An asparagine in a loop of the target, a DUF523 domain-containing protein from Bacillota, draws both hydrogen bonds and packing from the antibody Fv examined here. Around it lie a glycine-rich stretch and several hydrophobic patches.

Target sequence: MRIAVSACLIGENCKYSGGNNYSEKVIDYIKGNEVLPVCPEVLGGLPVPRESAEIVNGIVSHKDGTSVDKEFRKGAKKALETVKEQKIDLVILQSRSPSCGVNAIYDGSFSGKLISGKGVFADLLQKNGIKVIDVSDL

Starting Fv: VH: QITLKESGPTLVKPTQTLTLTCTFSGFSLSTSGVSISWIRQPPGKALEWLASINWLDGEANNPSLKSRLTVTKDTSKNQVVLTMTNMDPVDTATYYCARMYMGIFIPGGFDVWGQGTLVTVSS VL: DIQMTQSPSSLSTSVGDRVTITCRASQGIKKYLAWYQQKPGKAPKLLIYAADKLQSGVASRFSGSGSGTDFTFTISSLQPEDVATYFCQQIGNIPYTFGQGTKLEIK

Predicted starting complex, target first:
């Protein structure tokens, strides 16, 4: 299979804090497949490290109210184009991110509270008929 | 054969902007997991990581210096450029560019370095 | 930032001796740890990556071990050409940070 994966899950230090979310479970799952790492936030022009962001009333924002929605949506579109071009069969995404969350996202209060919902990239993928799995469901 | 070489001014006055170019060969900066970093070493002191640019065009910066640093790449010329504003005598150091390959299964290190260029900041 | 504390700061020993250098991270870094050798006037040379993996072309007398916060670098039998400064470095989180170095000399 051709599998796209959130780059932080395979050890890329592209997380907003400058770390990664390396997952042995993801590594075991993708072994023997063709793998495309993606980071929509980096593709959208956001640096590492960067301030955390949440979706606030449909707009991806920092805690101080600064919008990064344009960058998130630009990166999501660029990542989608690559996923289509490379004929990706499955996308595995990091949980709860305002870009990649599939089942849940933070509620926009910057308090650690989760709600049901999708990140910008996860939503775009599903609307384009692309199979998406949240890393928590592996 | 993988090589990197730093080029740019060796003497800069305080407050000026430093521009250094890393010219590389033998690999592509478009290869998944590849990045080039700028790292400096003041005379007799520890190495300090400054910034990097990777195959996703992602820029990463040392937060202590982020307002002063810009890293860009030109893949057609095999070049990475560091721009550092508002230079001060404390920024006197040897500046290196170095490659890191972060494999999907194995974390890497800086496996290829340029020879370095000494930049002196003095009036 | 993750601070890397290296020990000792300098070491003098005899050819053929076993050399041990330690590195402690201020936070857990799993195995995201590299060891470098640097000779005067030269760029660092990667010896060990992923805490315990030998870089291609590096002599087998060099080794590394550890995980989390405590790491060890070993030269099993010191050779004259091993006179250098040795650095650890973490790559688990940006900014990447280096230890202060251990200057190794032959007595």
């Amino acid at each position: 299979m051709r599998i796209a994966v959130s780059a932080c899950l395979i050890g890329e230090n592209c997380k907003y804090s400058g770390g990664n979310n390396y997952s042995e479970k993801v590594i075991d799952y993708i072994k023997g497949n063709e793998v495309l790492p993606v980071c929509p936030e980096v593709l959208g022009g956001l640096p590492v490290p960067r301030e955390s962001a949440e979706i606030v009333n449909g707009i991806v924002s920092h805690k101080d109210g600064t919008s990064v929605d344009k960058e998130f949506r630009k990166g999501a579109k660029k990542a989608l184009e690559t996923v289509k071009e490379q004929k990706i069969d499955l996308v595995i995404l990091q949980s709860r991110s305002p870009s990649c969350g599939v089942n849940a996202i933070y509620d926009g209060s910057f308090s650690g509270k989760l709600i049901s919902g999708k990140g910008v990239f996860a939503d775009l993928l599903q609307k384009n008929g692309i199979k998406v799995i949240d890393v928590s469901d592996l | 054969q993988i090589t990197l070489k730093e080029s740019g001014p060796t003497l800069v006055k305080p407050t000026q902007t430093l521009t250094l170019t890393c010219t590389f060969s033998g690999f592509s900066l478009s290869t998944s997991g590849v990045s080039i970093s700028w790292i400096r070493q003041p005379p007799g002191k520890a190495l300090e990581w400054l910034a990097s640019i990777n195959w996703l065009d992602g820029e990463a910066n040392n937060p202590s210096l982020k307002s002063r640093l810009t890293v860009t790449k030109d893949t057609s010329k095999n070049q990475v450029v560091l721009t550092m504003t508002n230079m001060d005598p404390v920024d006197t150091a040897t500046y290196y560019c170095a490659r890191m390959y972060m494999g999907i299964f194995i974390p890497g290190g800086f496996d290829v370095w340029g020879q370095g260029t000494l930049v002196t900041v003095s009036s | 930032d993750i601070q890397m504390t290296q020990s000792p700061s300098s070491l003098s020993t005899s050819v053929g001796d076993r050399v041990t250098i330690t590195c402690r991270a201020s936070q857990g870094i799993k195995k995201y740890l590299a060891w470098y050798q640097q000779k005067p006037g030269k760029a660092p040379k990667l010896l060990i990556y992923a805490a315990d993996k030998l870089q291609s072309g590096v002599a087998s007398r060099f080794s590394g071990s550890g995980s989390g916060t405590d790491f060890t670098f070993t030269i099993s039998s010191l050779q004259p050409e091993d006179v250098a400064t040795y650095f650890c470095q973490q790559i688990g989180n940006i900014p990447y940070t280096f230890g202060q170095g251990t200057k190794l000399e032959i007595k």

All structures and effects on binding described here are computed, not measured. Residues are numbered sequentially along each chain, without an antibody scheme. Binder residues carry VH or VL, while unprefixed ones, such as that asparagine, N13, belong to the target. Each mutant is made from and compared with the baseline, the best design so far.

## VH A60→I

VH A60, in CDR-H2, rests its methyl group against V48. With isoleucine here, the mutant is expected to be a far weaker binder, and no reliable bound structure emerges. The neighbouring VH E59 and VH N61 form backbone hydrogen bonds with V48, so there is probably little room for a branched side chain.

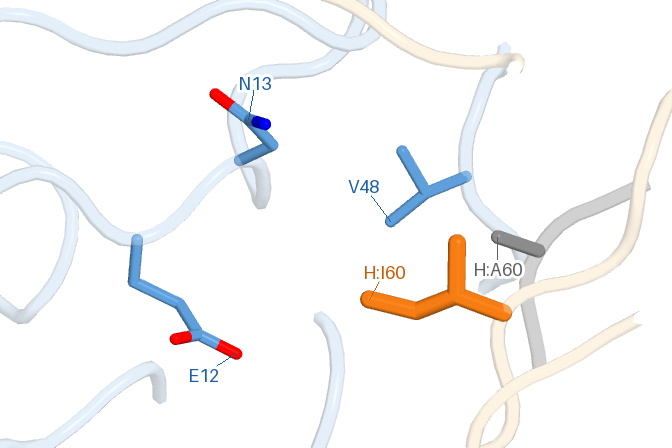
VH A60→I beside target E12, N13 and V48, with the old side chain gray, the new one orange and target residues blue. Throughout, dashed lines are the polar contacts of just the one model drawn; some don't hold up in repeat predictions, and the text doesn't count them.

## VL Y96→F

VL Y96, in CDR-L3, hydrogen-bonds to N13, and phenylalanine removes only its hydroxyl. The prediction is a weaker binder. The mutant cannot be placed on the target with confidence, but losing that bond is the likely cost.

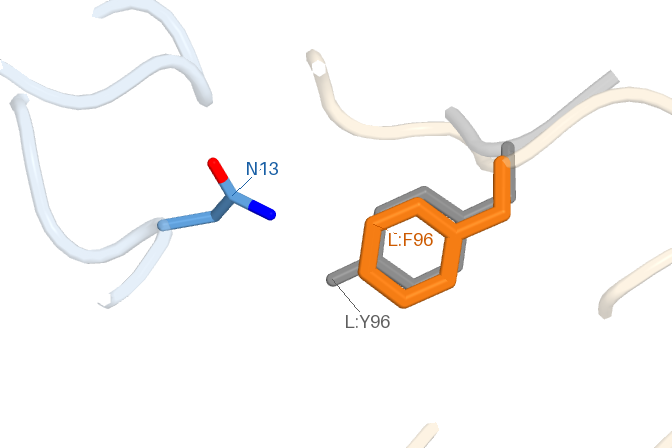
VL Y96→F next to target N13.

## VH S32→G

VH S32, in CDR-H1, only grazes P37. Replacing it with glycine is expected to give a weaker binder, with an uncertain binding geometry. So faint a contact hardly explains this, though glycine may loosen the loop.

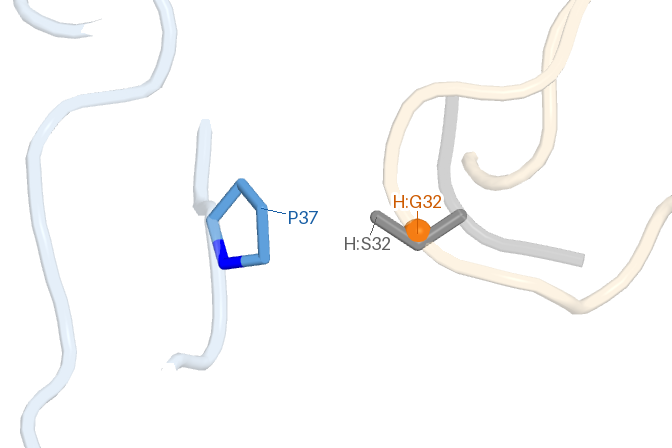
VH S32→G near target P37.

## VL Y32→F

VL Y32, in CDR-L1, lies against N20, and this replacement takes away its hydroxyl. The mutant is expected to be a far stronger binder and becomes the baseline.

The ring now meets G11 and Y22 as well as N20. Elsewhere, VH M102 reaches G11, while VH F105 gains contact with I30 and a backbone hydrogen bond to Y22. Shedding a polar group that is costly to bury may let the ring and CDR-H3 settle closer.

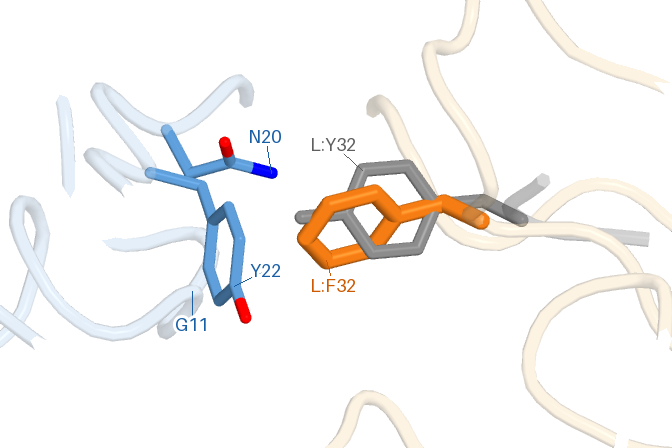
VL Y32→F with target G11, N20 and Y22.

## VL I94→W

VL I94, in CDR-L3, nestles among N13, G18 and V48 and shares a backbone hydrogen bond with G18. Tryptophan makes for a far weaker predicted binder.

It keeps those contacts and adds a bond to the N13 backbone. However, VH N61 loses its bond to V48, VH P63 leaves P49, and VH S32 leaves P37. The bulky ring appears to lever VH away.

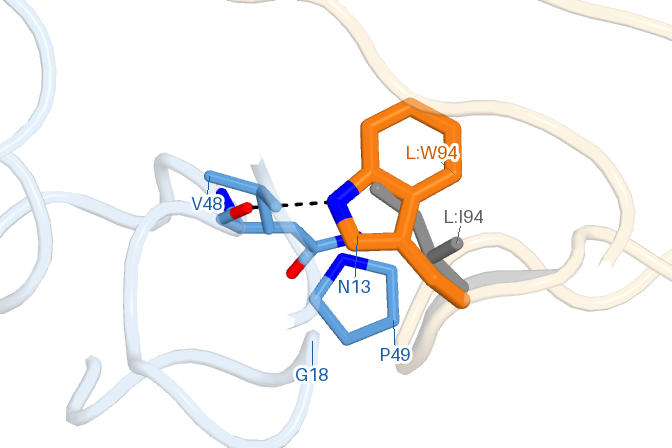
VL I94→W among target N13, G18, V48 and P49.

## VL N93→Y

VL N93 touches G19 and hydrogen-bonds to its backbone. The tyrosine mutant is expected to be a weaker binder. Packing survives but the bond does not, suggesting that a short amide better suits the exposed backbone of this glycine-rich loop.

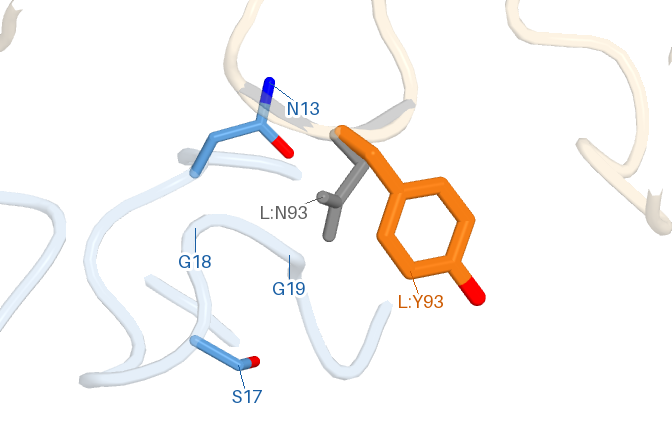
VL N93→Y alongside target N13, S17, G18 and G19.

## VH F105→G

VH F105, in CDR-H3, leans on I27, I30 and K31, and its backbone bonds to Y22. Glycine removes the whole side chain. The result is expected to be a stronger binder and is carried forward.

The bond to Y22 remains, while the ring's packing and the contact between VH S32 and P37 disappear. The contacts do not explain the gain; perhaps glycine lets the loop hold that bond with less strain.

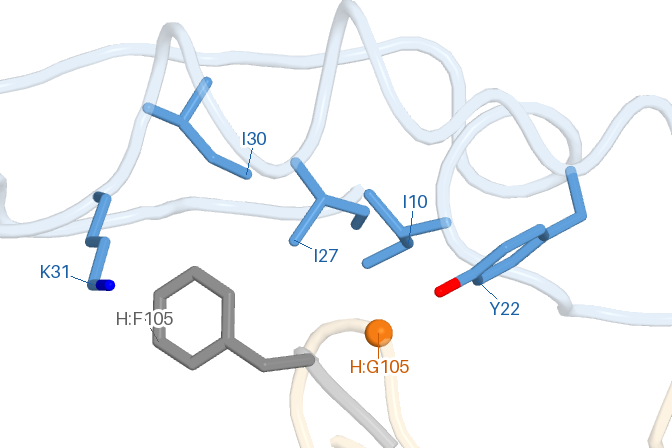
VH F105→G with target Y22, I27, I30 and K31.

## VH N61→R

VH N61 pairs backbone to backbone with V48. Arginine leaves predicted binding about the same, so the baseline stands. The bond persists, as is plausible for an interaction that does not use the side chain.

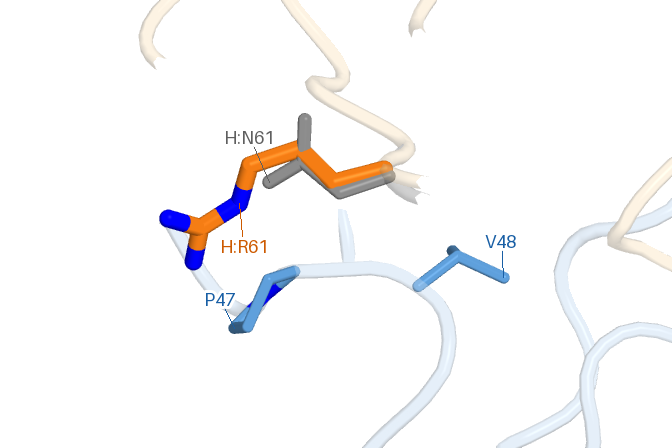
VH N61→R beside target P47 and V48.

## VH I104→F

VH I104, in CDR-H3, sits against the hydrophobic I10 and V35. A weaker binder is expected when phenylalanine takes its place. The ring keeps both partners and also reaches P37, so no lost contact accounts for the result. Its flat shape may fit this patch less comfortably.

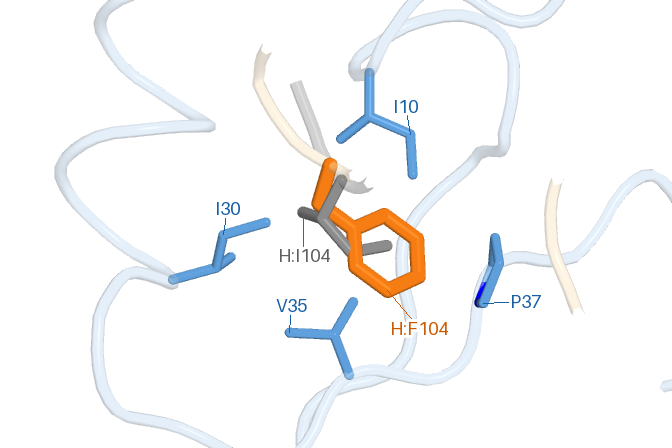
VH I104→F among target I10, I30, V35 and P37.

## VL G92→Y

VL G92, in CDR-L3, hydrogen-bonds to N20 through its backbone. The tyrosine mutant is expected to bind about as well as the baseline and is not kept. The bond stays and the ring lies on N20, which suggests there is room here but little reward for packing alone.

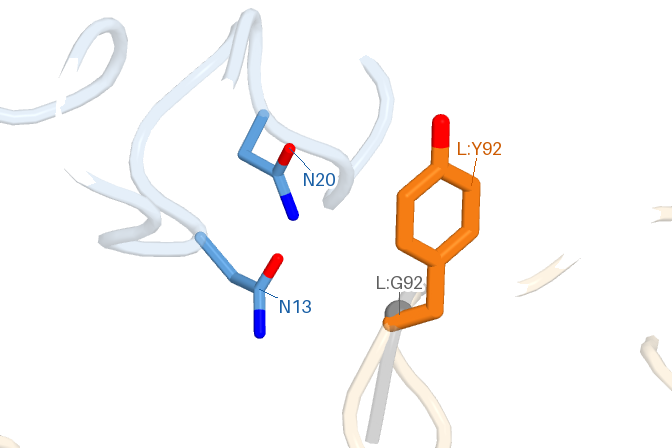
VL G92→Y near target N13 and N20.

## VL I94→T

Threonine puts a smaller, more polar side chain where VL I94 contacts N13, G18 and V48. This mutant is predicted to be a weaker binder. Only the backbone bond to G18 remains at this position. VL N93 picks up contact with G18, apparently too little to replace the isoleucine's packing.

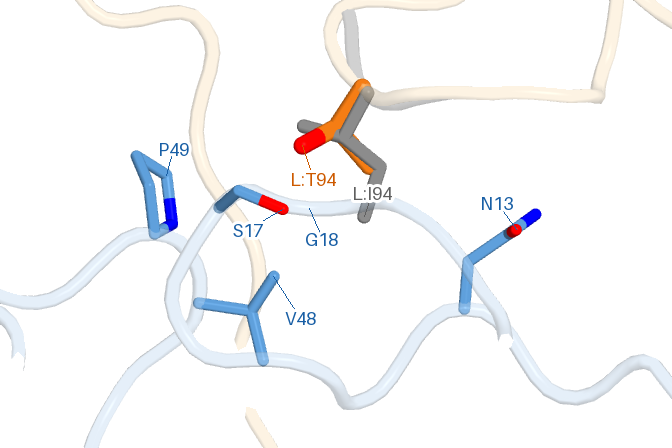
VL I94→T with target N13, G18 and V48.

## VH L56→I

VH L56, in CDR-H2, touches L43 on a target helix. Its isomer isoleucine brings no appreciable change in expected binding, and leucine stays. The new side chain contacts V42 as well, but moving the branch point seems to offer little net benefit.

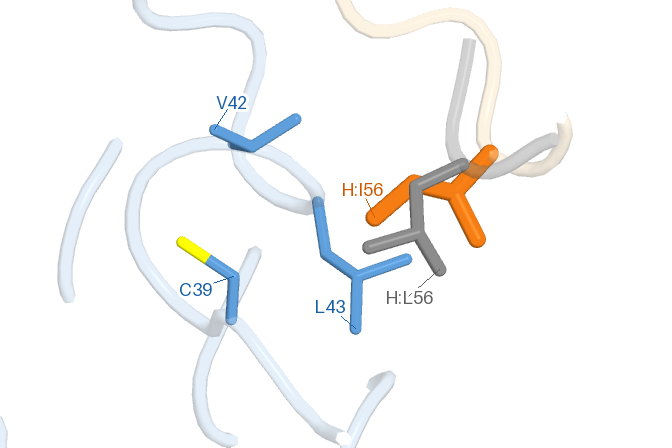
VH L56→I beside target C39, V42 and L43.

## VL I94→S

Serine cuts back further the side chain that VL I94 sets against N13, G18 and V48. The expectation is a weaker binder.

The backbone bond to G18 holds, but the packing goes. Gains elsewhere, by VL N93 with S17 and G18 and by VH W55 with P37, do not compensate. Taken with tryptophan and threonine, this points to a need for a medium-sized hydrophobic residue.

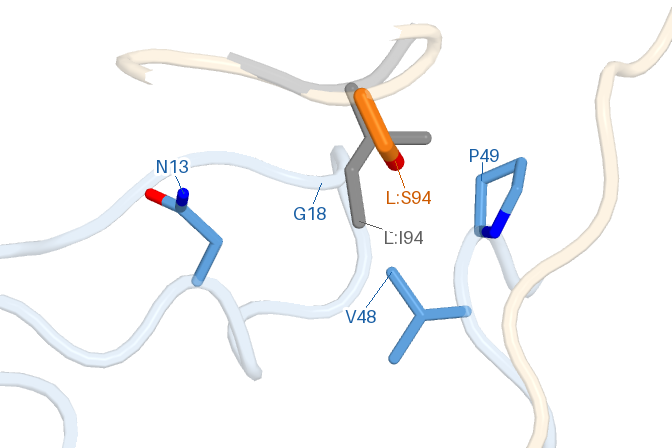
VL I94→S among target N13, G18, V48 and P49.

## VL G92→D

Aspartate adds a short acidic side chain to VL G92, whose only link to N20 is a backbone bond. The mutant is expected to be a stronger binder and takes over as the baseline.

It keeps that link and adds a hydrogen bond to N20, although VL F32 loses its contact there. Since tyrosine made no difference, the gain probably comes from pairing a carboxylate with the target's amide.

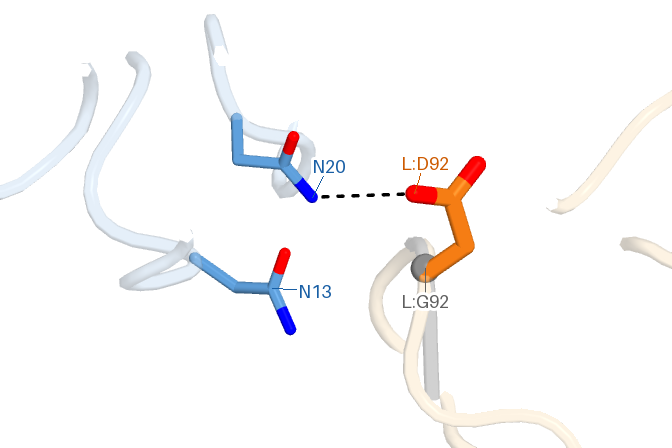
VL G92→D next to target N13 and N20.

## VH M102→R

VH M102, in CDR-H3, rests on G11. With arginine, the Fv is expected to be neither a stronger nor a weaker binder, so methionine remains.

Arginine hydrogen-bonds to N13 and the G11 backbone. N13 also trades its backbone partner from VL I91 to VL D92 and gains packing from VL Y96. The new bonds may only offset the lost methionine contact and the cost of stripping water from a charge.

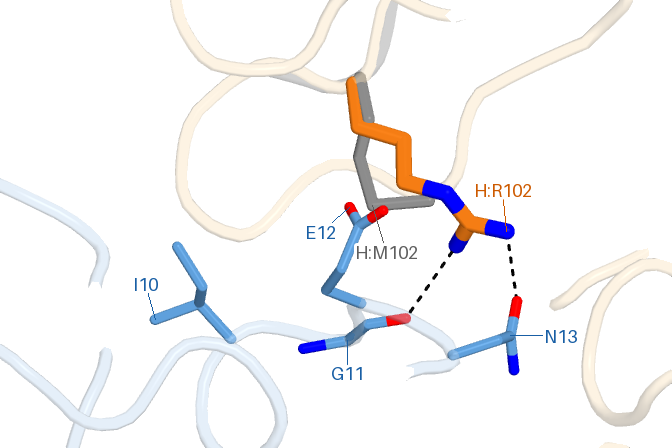
VH M102→R with target I10, G11, E12 and N13.

## VH L56→M

Methionine offers a longer, unbranched chain where VH L56 meets L43. A stronger binder is predicted, and the replacement joins the baseline.

The side chain now spreads across V38, C39, V42 and L43, and VH S32 regains contact with P37. Reach and flexibility probably let it cover a patch that leucine and isoleucine only partly fill.

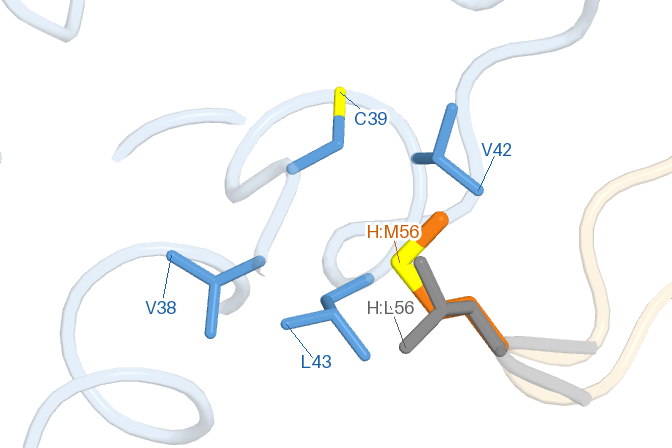
VH L56→M against target V38, C39, V42 and L43.

## VL I91→A

VL I91, in CDR-L3, uses its backbone to hydrogen-bond with N13. Trimming it to alanine leaves expected binding essentially level, and the baseline is unchanged. The bond is retained, though VL I94 no longer touches N13, so the side chain at VL 91 seems to matter little.

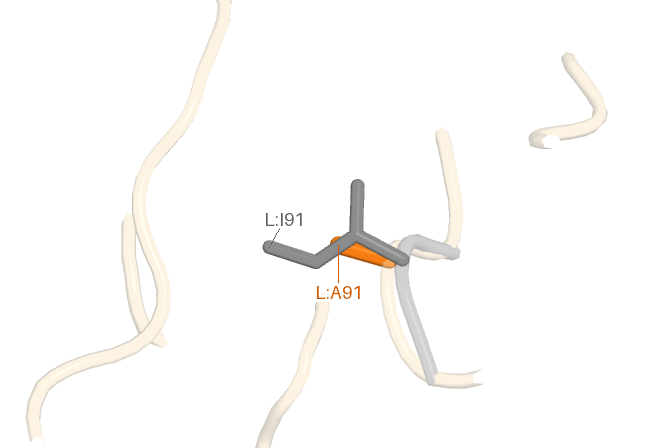
A close-up of VL I91→A.

## The resulting design

The best design combines VL Y32→F, VH F105→G, VL G92→D and VH L56→M. It is expected to be a far stronger binder than the starting Fv, and its interface is modelled with confidence.

Final Fv: VH: QITLKESGPTLVKPTQTLTLTCTFSGFSLSTSGVSISWIRQPPGKALEWLASINWMDGEANNPSLKSRLTVTKDTSKNQVVLTMTNMDPVDTATYYCARMYMGIGIPGGFDVWGQGTLVTVSS VL: DIQMTQSPSSLSTSVGDRVTITCRASQGIKKFLAWYQQKPGKAPKLLIYAADKLQSGVASRFSGSGSGTDFTFTISSLQPEDVATYFCQQIDNIPYTFGQGTKLEIK

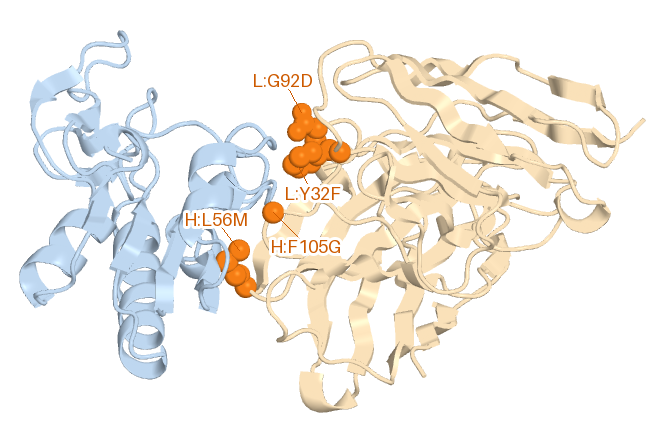
The whole final complex, with the target pale blue, the binder pale orange and side chains that differ from the start as orange spheres.

## What this target wants

Along the loop from N13 to N20, the predictions favor specific hydrogen-bonding side chains: tyrosine at VL 96 for N13, asparagine at VL 93 for the G19 backbone, and aspartate at VL 92 for N20.

For packing, they favor nonpolar residues of matching shape. That means phenylalanine at VL 32 against G11 and Y22, isoleucine at VL 94 between G18 and V48, isoleucine at VH 104 by V35, and flexible methionine at VH 56 across V38, C39, V42 and L43.

Near the backbone bonds to V48 and Y22, they favor alanine at VH 60 and glycine at VH 105. VH 61, VH 102 and VL 91 each tolerate the one alternative tried.

The predictions argue against added bulk at VH 60, aromatic rings at VL 94 or VH 104, small polar residues at VL 94, and glycine at VH 32. An extra contact is not enough by itself, so judge each replacement by what happens across the whole interface.